# Tuning a helical minibinder against a Varibaculum acetyltransferase

The target is a GNAT family N-acetyltransferase from Varibaculum: MSTPMQIRQAETARDMLDIFATRRAVFHLEQGISLDREIDDIDFAQGTIHLLGEDASGTIAAARISPPKIGIPSDLAEMFPQLPRDTITGKLGRFAVLPAARGCGNGKELVLGAERLALSNWGSSEGGGVVLLQVAAQAPVIGFYQKLGYRLVTSRDPYLDAGIEHRDLVKLVEPQASVVQFPGRWL

The starting design is a 66-residue minibinder: MLEAVQDYLREVVSSGESNEEKIKKIEELLKELEEAFEGSDDDDKEMLKYMIGLVKKIIRLLRKNQ

Structure prediction before any mutation:
């Protein structure tokens, strides 16, 4: 088993340079997405969380958590009728893992790391201790998100973005069940 | 060109200079990129727009951490 990627929130200008280089390698160079769409207004918005994954070689992964919104869109509220009206809703995106770092679980760890950061930053008592997270998944990777507990938002139609079919998925992220295990055996 | 901009930004942000001095250098770069953008054709505008966005984000982070 390879050494796990370490995930952290970006703090410095150097971190952001590495994040943008990682995103460009995956989205522009590999997938052919136009550079003029790569850096957008969300990258500059207050409350956006950027994160990176690193190993001994440097930065190998990047992700973005859009600024949170207070409240649940009505179609999502139908999927989660017990949630308080003021539940924090967020959106995850810009998931990039360099090709050489794929095939060893880094994509899963990146999504789970983004969930933990969103929860730790927004899952306070004000948000009911949970966060509702959305992703826009390219069609080939919908199954990947479903295995991580994401559900299709069936009220929303598939759509094309950059010629690729996308679907919206959503997951209610709660404090981990492993919190009930005895702390002395962990960490 | 893009590689050169990234290398320069990496050098500036990693230097021992103050954030104010780093910002000054990077603002000079931003002006050059914006001038090049105005005079460029469509093919170059995509790359220049990306570089401008990158430089602006870096300046913003340096100002936040002053």

The site is a hydrophobic surface formed by the target's Ala13, Met16, Leu17, Phe20, Leu35, Ile39 and Phe44, bordered by the charged Arg14, Asp18, Arg24 and Asp36. The binder lays helices 1 and 3 across it. All structures and binding effects here are computed, with nothing measured. Each variant changes the baseline, the best binder so far, and the partners named for a binder residue are always on the target.

## Helices 1 and 3 across the site

We begin with glutamate 46 to valine and lysine 49 to glutamate. Glu46 hydrogen-bonds to Ser34 and the Leu35 backbone, close to the like-charged Asp36, which Lys49 only grazes. The variant ranks far worse. It cannot be placed reliably on the target, so lost hydrogen bonds or a new acid near Asp36 are only possible causes.

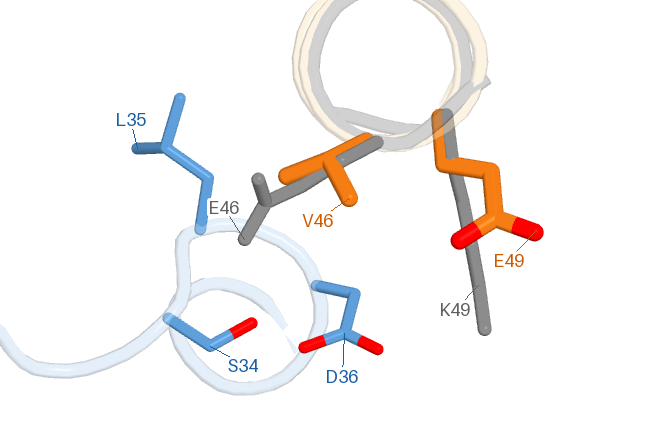
Glutamate 46 to valine and lysine 49 to glutamate, overlaid on the baseline pose, with old side chains gray, new ones orange and target Ser34, Leu35 and Asp36 blue. These views use one predicted model apiece and draw its polar contacts as dashes; the text goes by what most predictions agree on, which may be fewer bonds.

Next come glutamine 6 to alanine, lysine 49 to glutamine and leucine 61 to methionine. Gln6 hydrogen-bonds to Arg24, Lys49 skims Asp36, and Leu61 rests on Met16. Predicted binding is much weaker. The modelled complex is too uncertain to show which change is responsible.

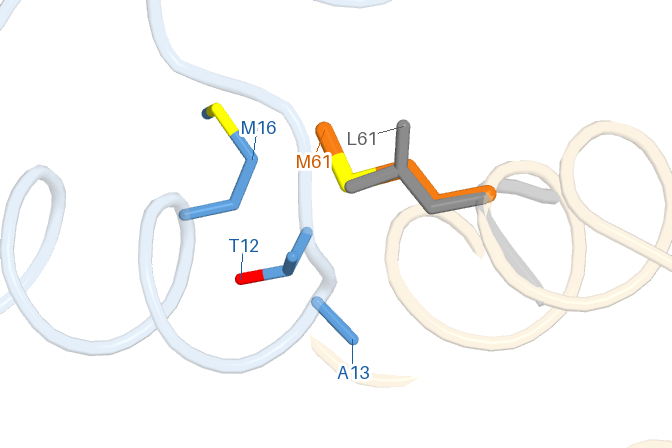
Leucine 61 to methionine, overlaid on the baseline pose beside target Thr12, Ala13 and Met16.

Another variant combines leucine 9 to phenylalanine, valine 13 to threonine and lysine 56 to leucine. Leu9 meets Leu17, Val13 sits among Ala13, Arg14 and Leu17, and Lys56 lies along Phe44. It scores far below the baseline, with no dependable placement. Extra bulk and a hydroxyl may suit the surface around target Leu17 poorly.

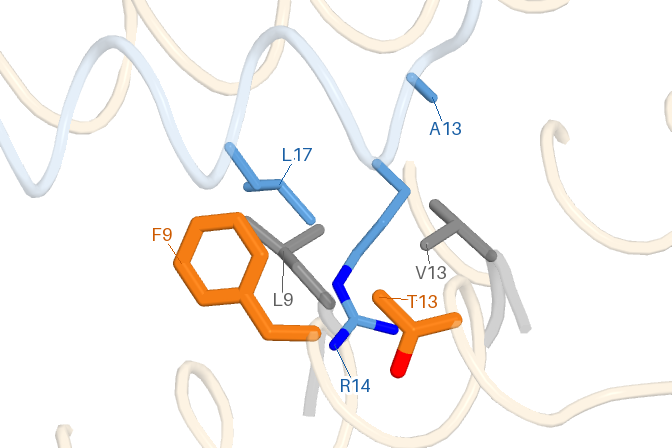
Valine 13 to threonine and leucine 9 to phenylalanine, overlaid on the baseline pose near target Ala13, Arg14 and Leu17.

Now take arginine 10 to glutamate, glutamate 46 to tryptophan and lysine 57 to tyrosine. Arg10 forms a salt bridge with Asp18 while lying against the like-charged Arg14, and Glu46 bonds to Ser34 and Leu35. Lys57 crosses Met16, Phe20 and Phe44 and hydrogen-bonds to the Asp43 backbone. Predicted affinity falls sharply. Glu10 touches Leu17, Trp46 meets Leu35 and Asp36, and Tyr57 keeps Met16 and Phe44, but their polar bonds are gone. Binder Leu2 and Tyr50 also lose contacts, suggesting a wider disturbance.

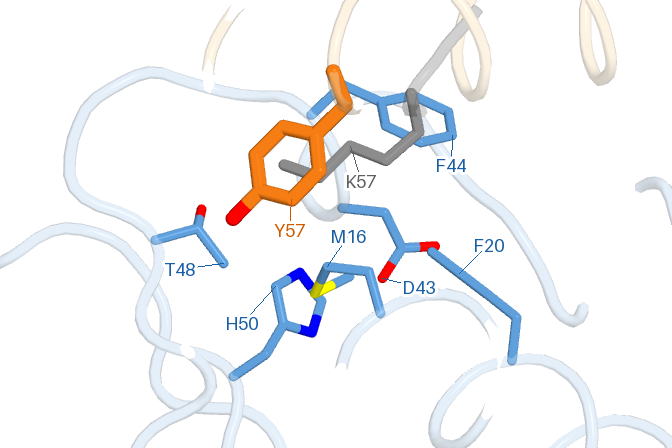
Lysine 57 to tyrosine, with target Met16, Phe20, Asp43 and Phe44.

Glutamate 46 to arginine and leucine 61 to proline alter the contacts with target residues 34 to 36 and Met16, respectively. The predicted effect is strongly negative, and the binder's position becomes uncertain. Proline lacks the backbone hydrogen a helix relies on and may distort helix 3, though it is not tested alone.

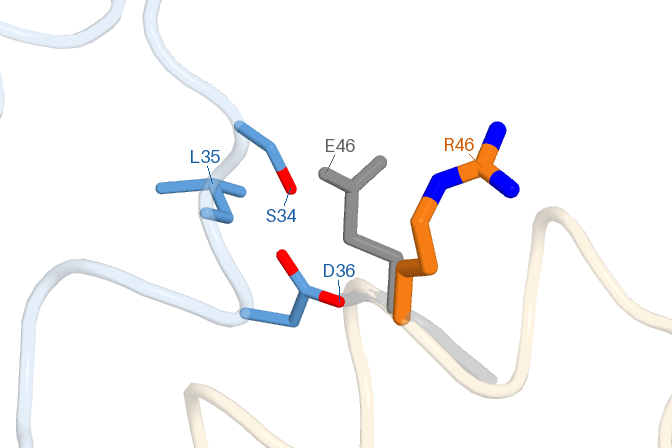
Glutamate 46 to arginine, overlaid on the baseline pose beside target Ser34, Leu35 and Asp36.

## Around target Arg14 and Phe44

Arginine 10 to isoleucine comes with serine 14 to methionine. Arg10 pairs with Asp18 and leans on Arg14, to which Ser14 hydrogen-bonds. This pair ranks far worse and yields no trustworthy arrangement. Plausibly, it leaves a charged patch of the target without polar partners.

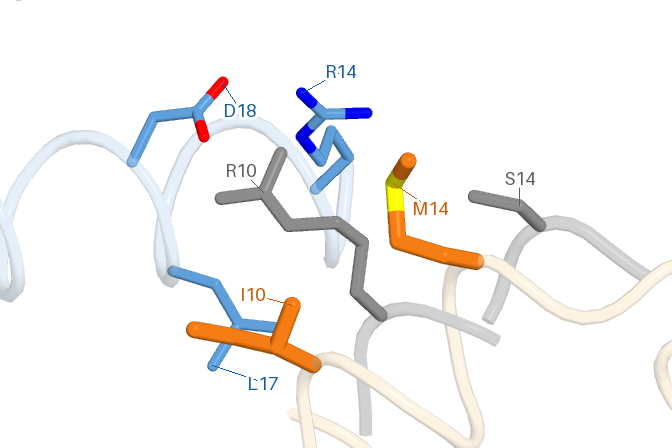
Arginine 10 to isoleucine and serine 14 to methionine, with target Arg14, Leu17 and Asp18.

The next changes are arginine 10 to histidine, lysine 56 to leucine and leucine 62 to phenylalanine. Arg10 contacts Arg14 and Asp18, Lys56 touches Phe44, and Leu62 touches Ala13. The variant scores far below the baseline. His10 hydrogen-bonds to Arg14 and reaches Leu17, while Leu56 and Phe62 keep the old partners. Losing the Asp18 salt bridge may contribute, but the contacts hardly explain so large a drop.

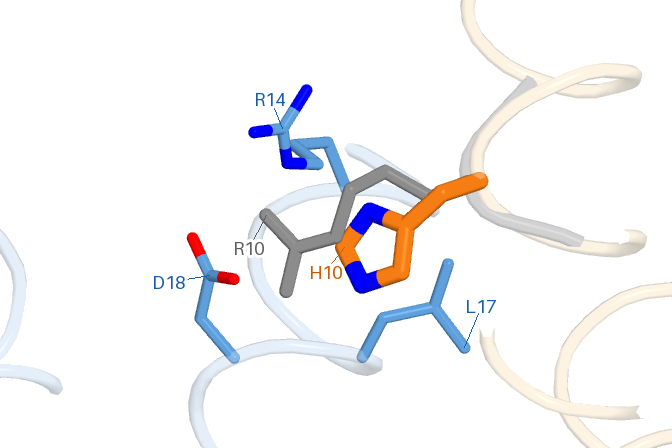
Arginine 10 to histidine, with target Arg14, Leu17 and Asp18.

Glycine 53 to serine changes a spot in helix 3 that only brushes Ile39 and Phe44. Predicted binding is stronger, and this becomes the baseline. Ser53 now sits against Ile39, and binder Gln6 and Glu46 gain hydrogen bonds to the backbones of Leu17 and Asp36, respectively. The small side chain probably fills a gap, and replacing flexible glycine may steady the helix.

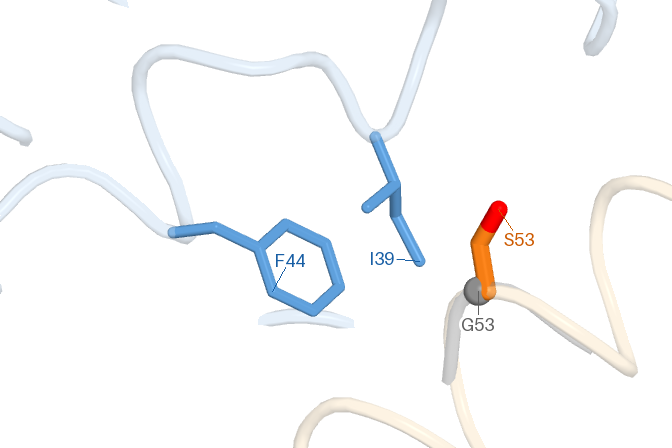
Glycine 53 to serine, with target Ile39 and Phe44.

On that background come glutamate 3 to aspartate and arginine 10 to tyrosine. Glu3 has no lasting partner, and Arg10 still bridges to Asp18 beside Arg14. The variant ranks better, and both changes are kept. Tyr10 lies on Arg14 and Leu17 and hydrogen-bonds to Asp18 and the Leu17 and Asp18 backbones. Asp3 stays free, while the newly gained Gln6 and Glu46 bonds lapse, as does binder Leu54's contact with Leu17. Tyrosine likely helps by engaging Asp18 without repelling Arg14, though its effect is not isolated.

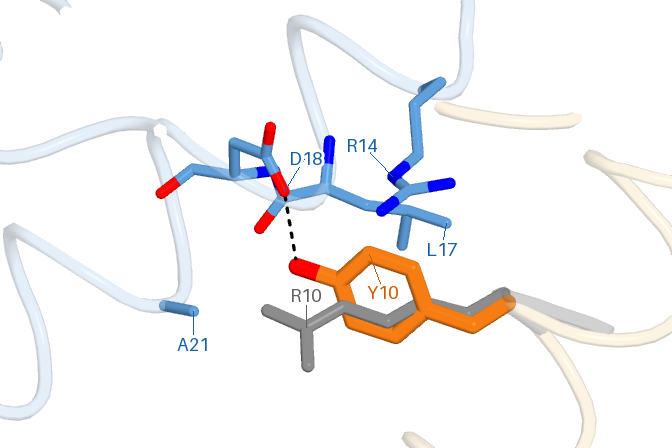
Arginine 10 to tyrosine, with target Arg14, Leu17, Asp18 and Ala21.

## The patch at target Met16 and Phe20

Leucine 2 to aspartate, leucine 9 to methionine and lysine 57 to leucine follow. Leu2 touches Arg24, Leu9 touches Leu17, and Lys57 spans Met16, Phe20, Asp43 and Phe44. Predicted affinity is about unchanged, so the baseline stays. Asp2 forms a salt bridge with Arg24, Met9 keeps Leu17, and Leu57 gains Ile39 but gives up Met16 and the Asp43 hydrogen bond. Gains and losses may cancel.

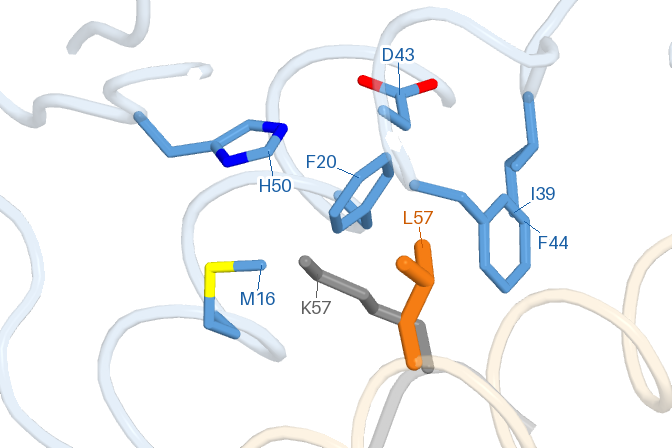
Lysine 57 to leucine, with target Met16, Phe20, Ile39, Asp43 and Phe44.

Consider lysine 57 to isoleucine, leucine 61 to alanine and asparagine 65 to glutamate. Lys57 covers that same patch, Leu61 meets Met16, and Asn65, in the terminal loop, hydrogen-bonds to the Glu11 backbone. The predicted effect is positive, and all three carry forward. Ile57 contacts Met16, Phe20, Ile39 and Phe44, Ala61 fits against Ala13 and Met16, and Glu65 touches Thr12 and bonds to the Ala13 backbone. Binder Asp3 also gains a salt bridge with Arg24. A branched hydrophobe with a smaller neighbor one turn along may seat helix 3 more snugly, but the credit cannot be divided.

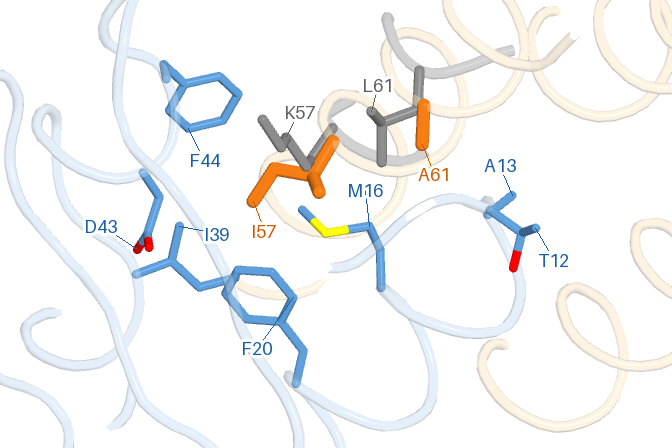
Lysine 57 to isoleucine and leucine 61 to alanine, with target Ala13, Met16, Phe20, Ile39 and Phe44.

Tyrosine 10 to threonine joins glutamate 46 to histidine and isoleucine 57 to methionine. Tyr10 bonds to Asp18, Glu46 bonds to Ser34 and Leu35, and Ile57 occupies the Phe20 patch. The variant scores level with the baseline and is set aside. Thr10 scarcely reaches the target, His46 keeps only Asp36, and Met57 trades Ile39 for Asp43. New hydrogen bonds from binder Gln6 and Tyr50 to Arg24 may compensate, although Asp3 loses its salt bridge.

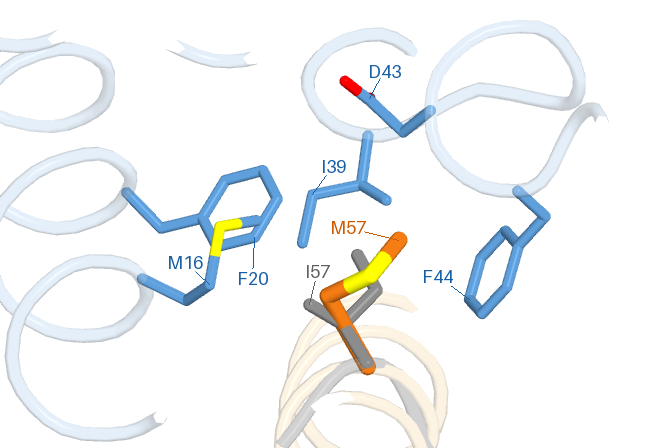
Isoleucine 57 to methionine, with target Met16, Phe20, Ile39, Asp43 and Phe44.

## The two ends of helix 3

Methionine 47 to phenylalanine is paired with alanine 61 to leucine. Met47 grazes Leu35, and Ala61 lies against Ala13 and Met16. Predicted affinity falls. Phe47 engages Leu35 and Leu61 keeps both partners, but binder Ile57 loses Met16 and Ile39. Added bulk at either end may lift the helix from the central patch.

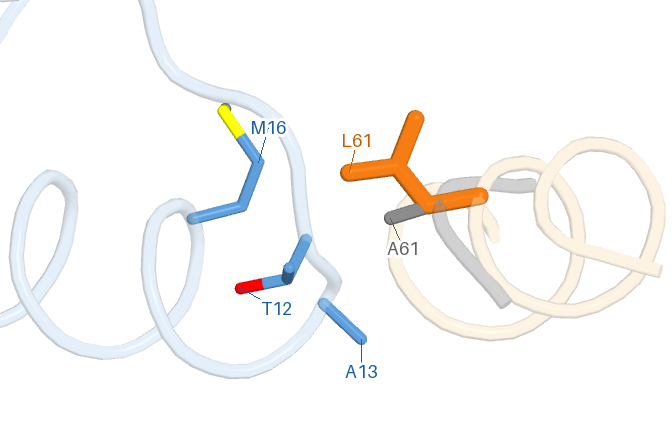
Alanine 61 to leucine, with target Thr12, Ala13 and Met16.

Glutamate 46 to serine and glutamate 65 to phenylalanine replace one acid bonded to Ser34 and Leu35 and another bonded to Ala13. The predicted effect is neutral, and neither is kept. Ser46 hydrogen-bonds to the Asp36 backbone, and Phe65 lies over Ala10, Glu11 and Thr12. These edges seem to accept alternative contacts.

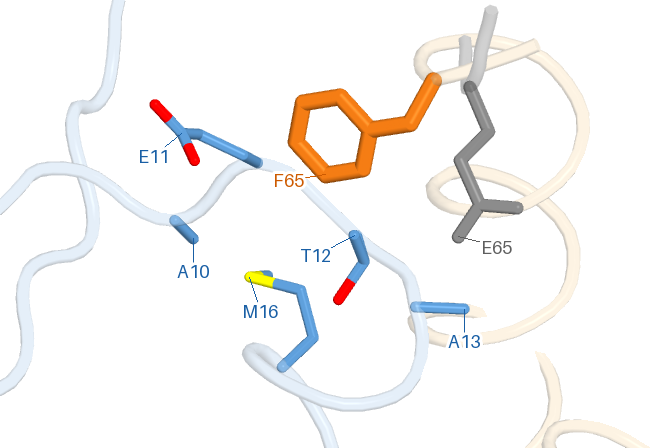
Glutamate 65 to phenylalanine, with target Ala10, Glu11, Thr12 and Ala13.

Then come glutamate 46 to leucine, arginine 60 to methionine and glutamate 65 to valine. The glutamates hold the bonds just described, while Arg60 rests on Phe44 and bonds to its backbone. The variant ranks about the same, leaving the baseline in place. Leu46 touches Asp36, Met60 keeps Phe44, and Val65 just skims Glu11. The lost hydrogen bonds may be worth little, or reduced repulsion from Asp36 may offset them.

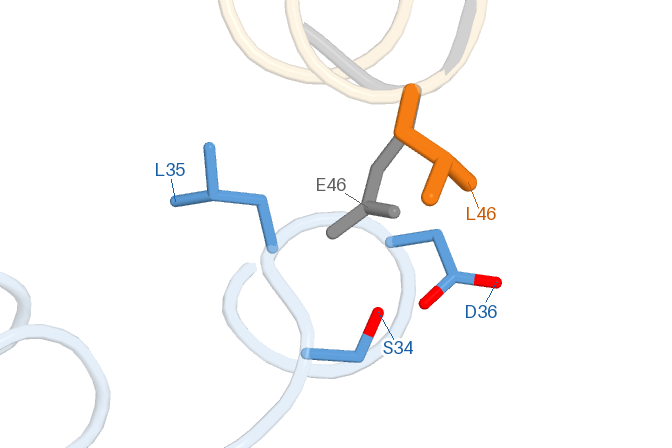
Glutamate 46 to leucine, with target Ser34, Leu35 and Asp36.

Leucine 2 to glutamate, glutamate 46 to aspartate and lysine 56 to phenylalanine alter the contacts with Arg24, target residues 34 to 36 and Phe44, respectively. Predicted binding holds roughly steady, and the baseline stands. Glu2 forms a salt bridge with Arg24, and Phe56 stays on Phe44. The shorter Asp46 loses its hydrogen bonds yet remains near Asp36, perhaps cancelling any gain.

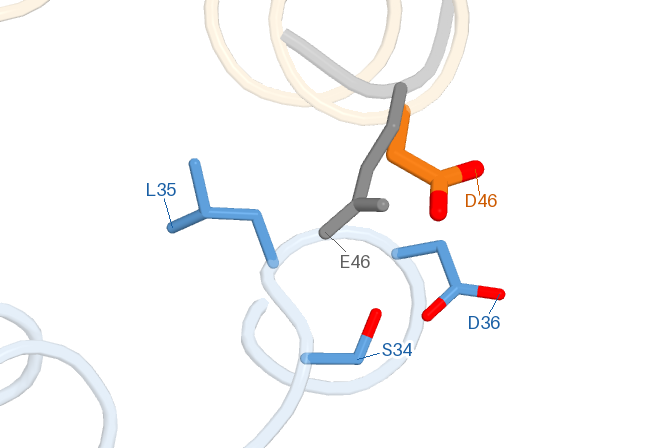
Glutamate 46 to aspartate, with target Ser34, Leu35 and Asp36.

## The whole interface

The best design carries Asp3, Tyr10, Ser53, Ile57, Ala61 and Glu65, ranks far better than the start, and has a confidently predicted interface: MLDAVQDYLYEVVSSGESNEEKIKKIEELLKELEEAFEGSDDDDKEMLKYMISLVKIIIRALRKEQ

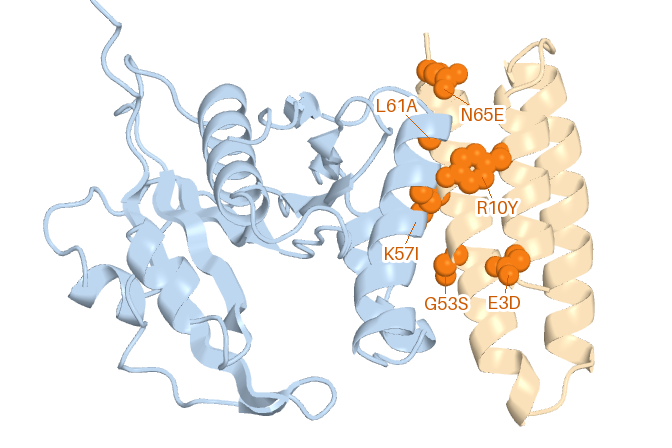
The final complex, with the target pale blue, the binder pale orange and side chains that differ from the start as orange spheres.

The predictions favor a closely fitted helix 3. Binder Tyr50 covers Arg24, Leu35, Glu38 and Ile39, while Leu54 and Ile58 together cover Met16, Leu17 and Phe20, though none of these three is varied. Serine at 53, against Ile39, is the only gain traced to a single change. An aliphatic side chain at 57, over Phe20 and Phe44, is favored together with a small alanine at 61.

On helix 1, the favored arrangement keeps hydrophobic Leu9 and Val13 against Leu17, with an acid near Arg24 and tyrosine at 10 between Arg14 and Asp18. Threonine at 10 is also tolerated in one combination. In the improved backgrounds, binder positions 2, 46, 56, 60 and 65 accept other chemistry without predicted gain.

The combinations to avoid include those putting proline in helix 3, adding bulk at both 47 and 61, pairing an aromatic at 9 with a polar residue at 13, or making both 10 and 14 hydrophobic. Each warning comes from changes made together, so it applies most securely to the whole variant.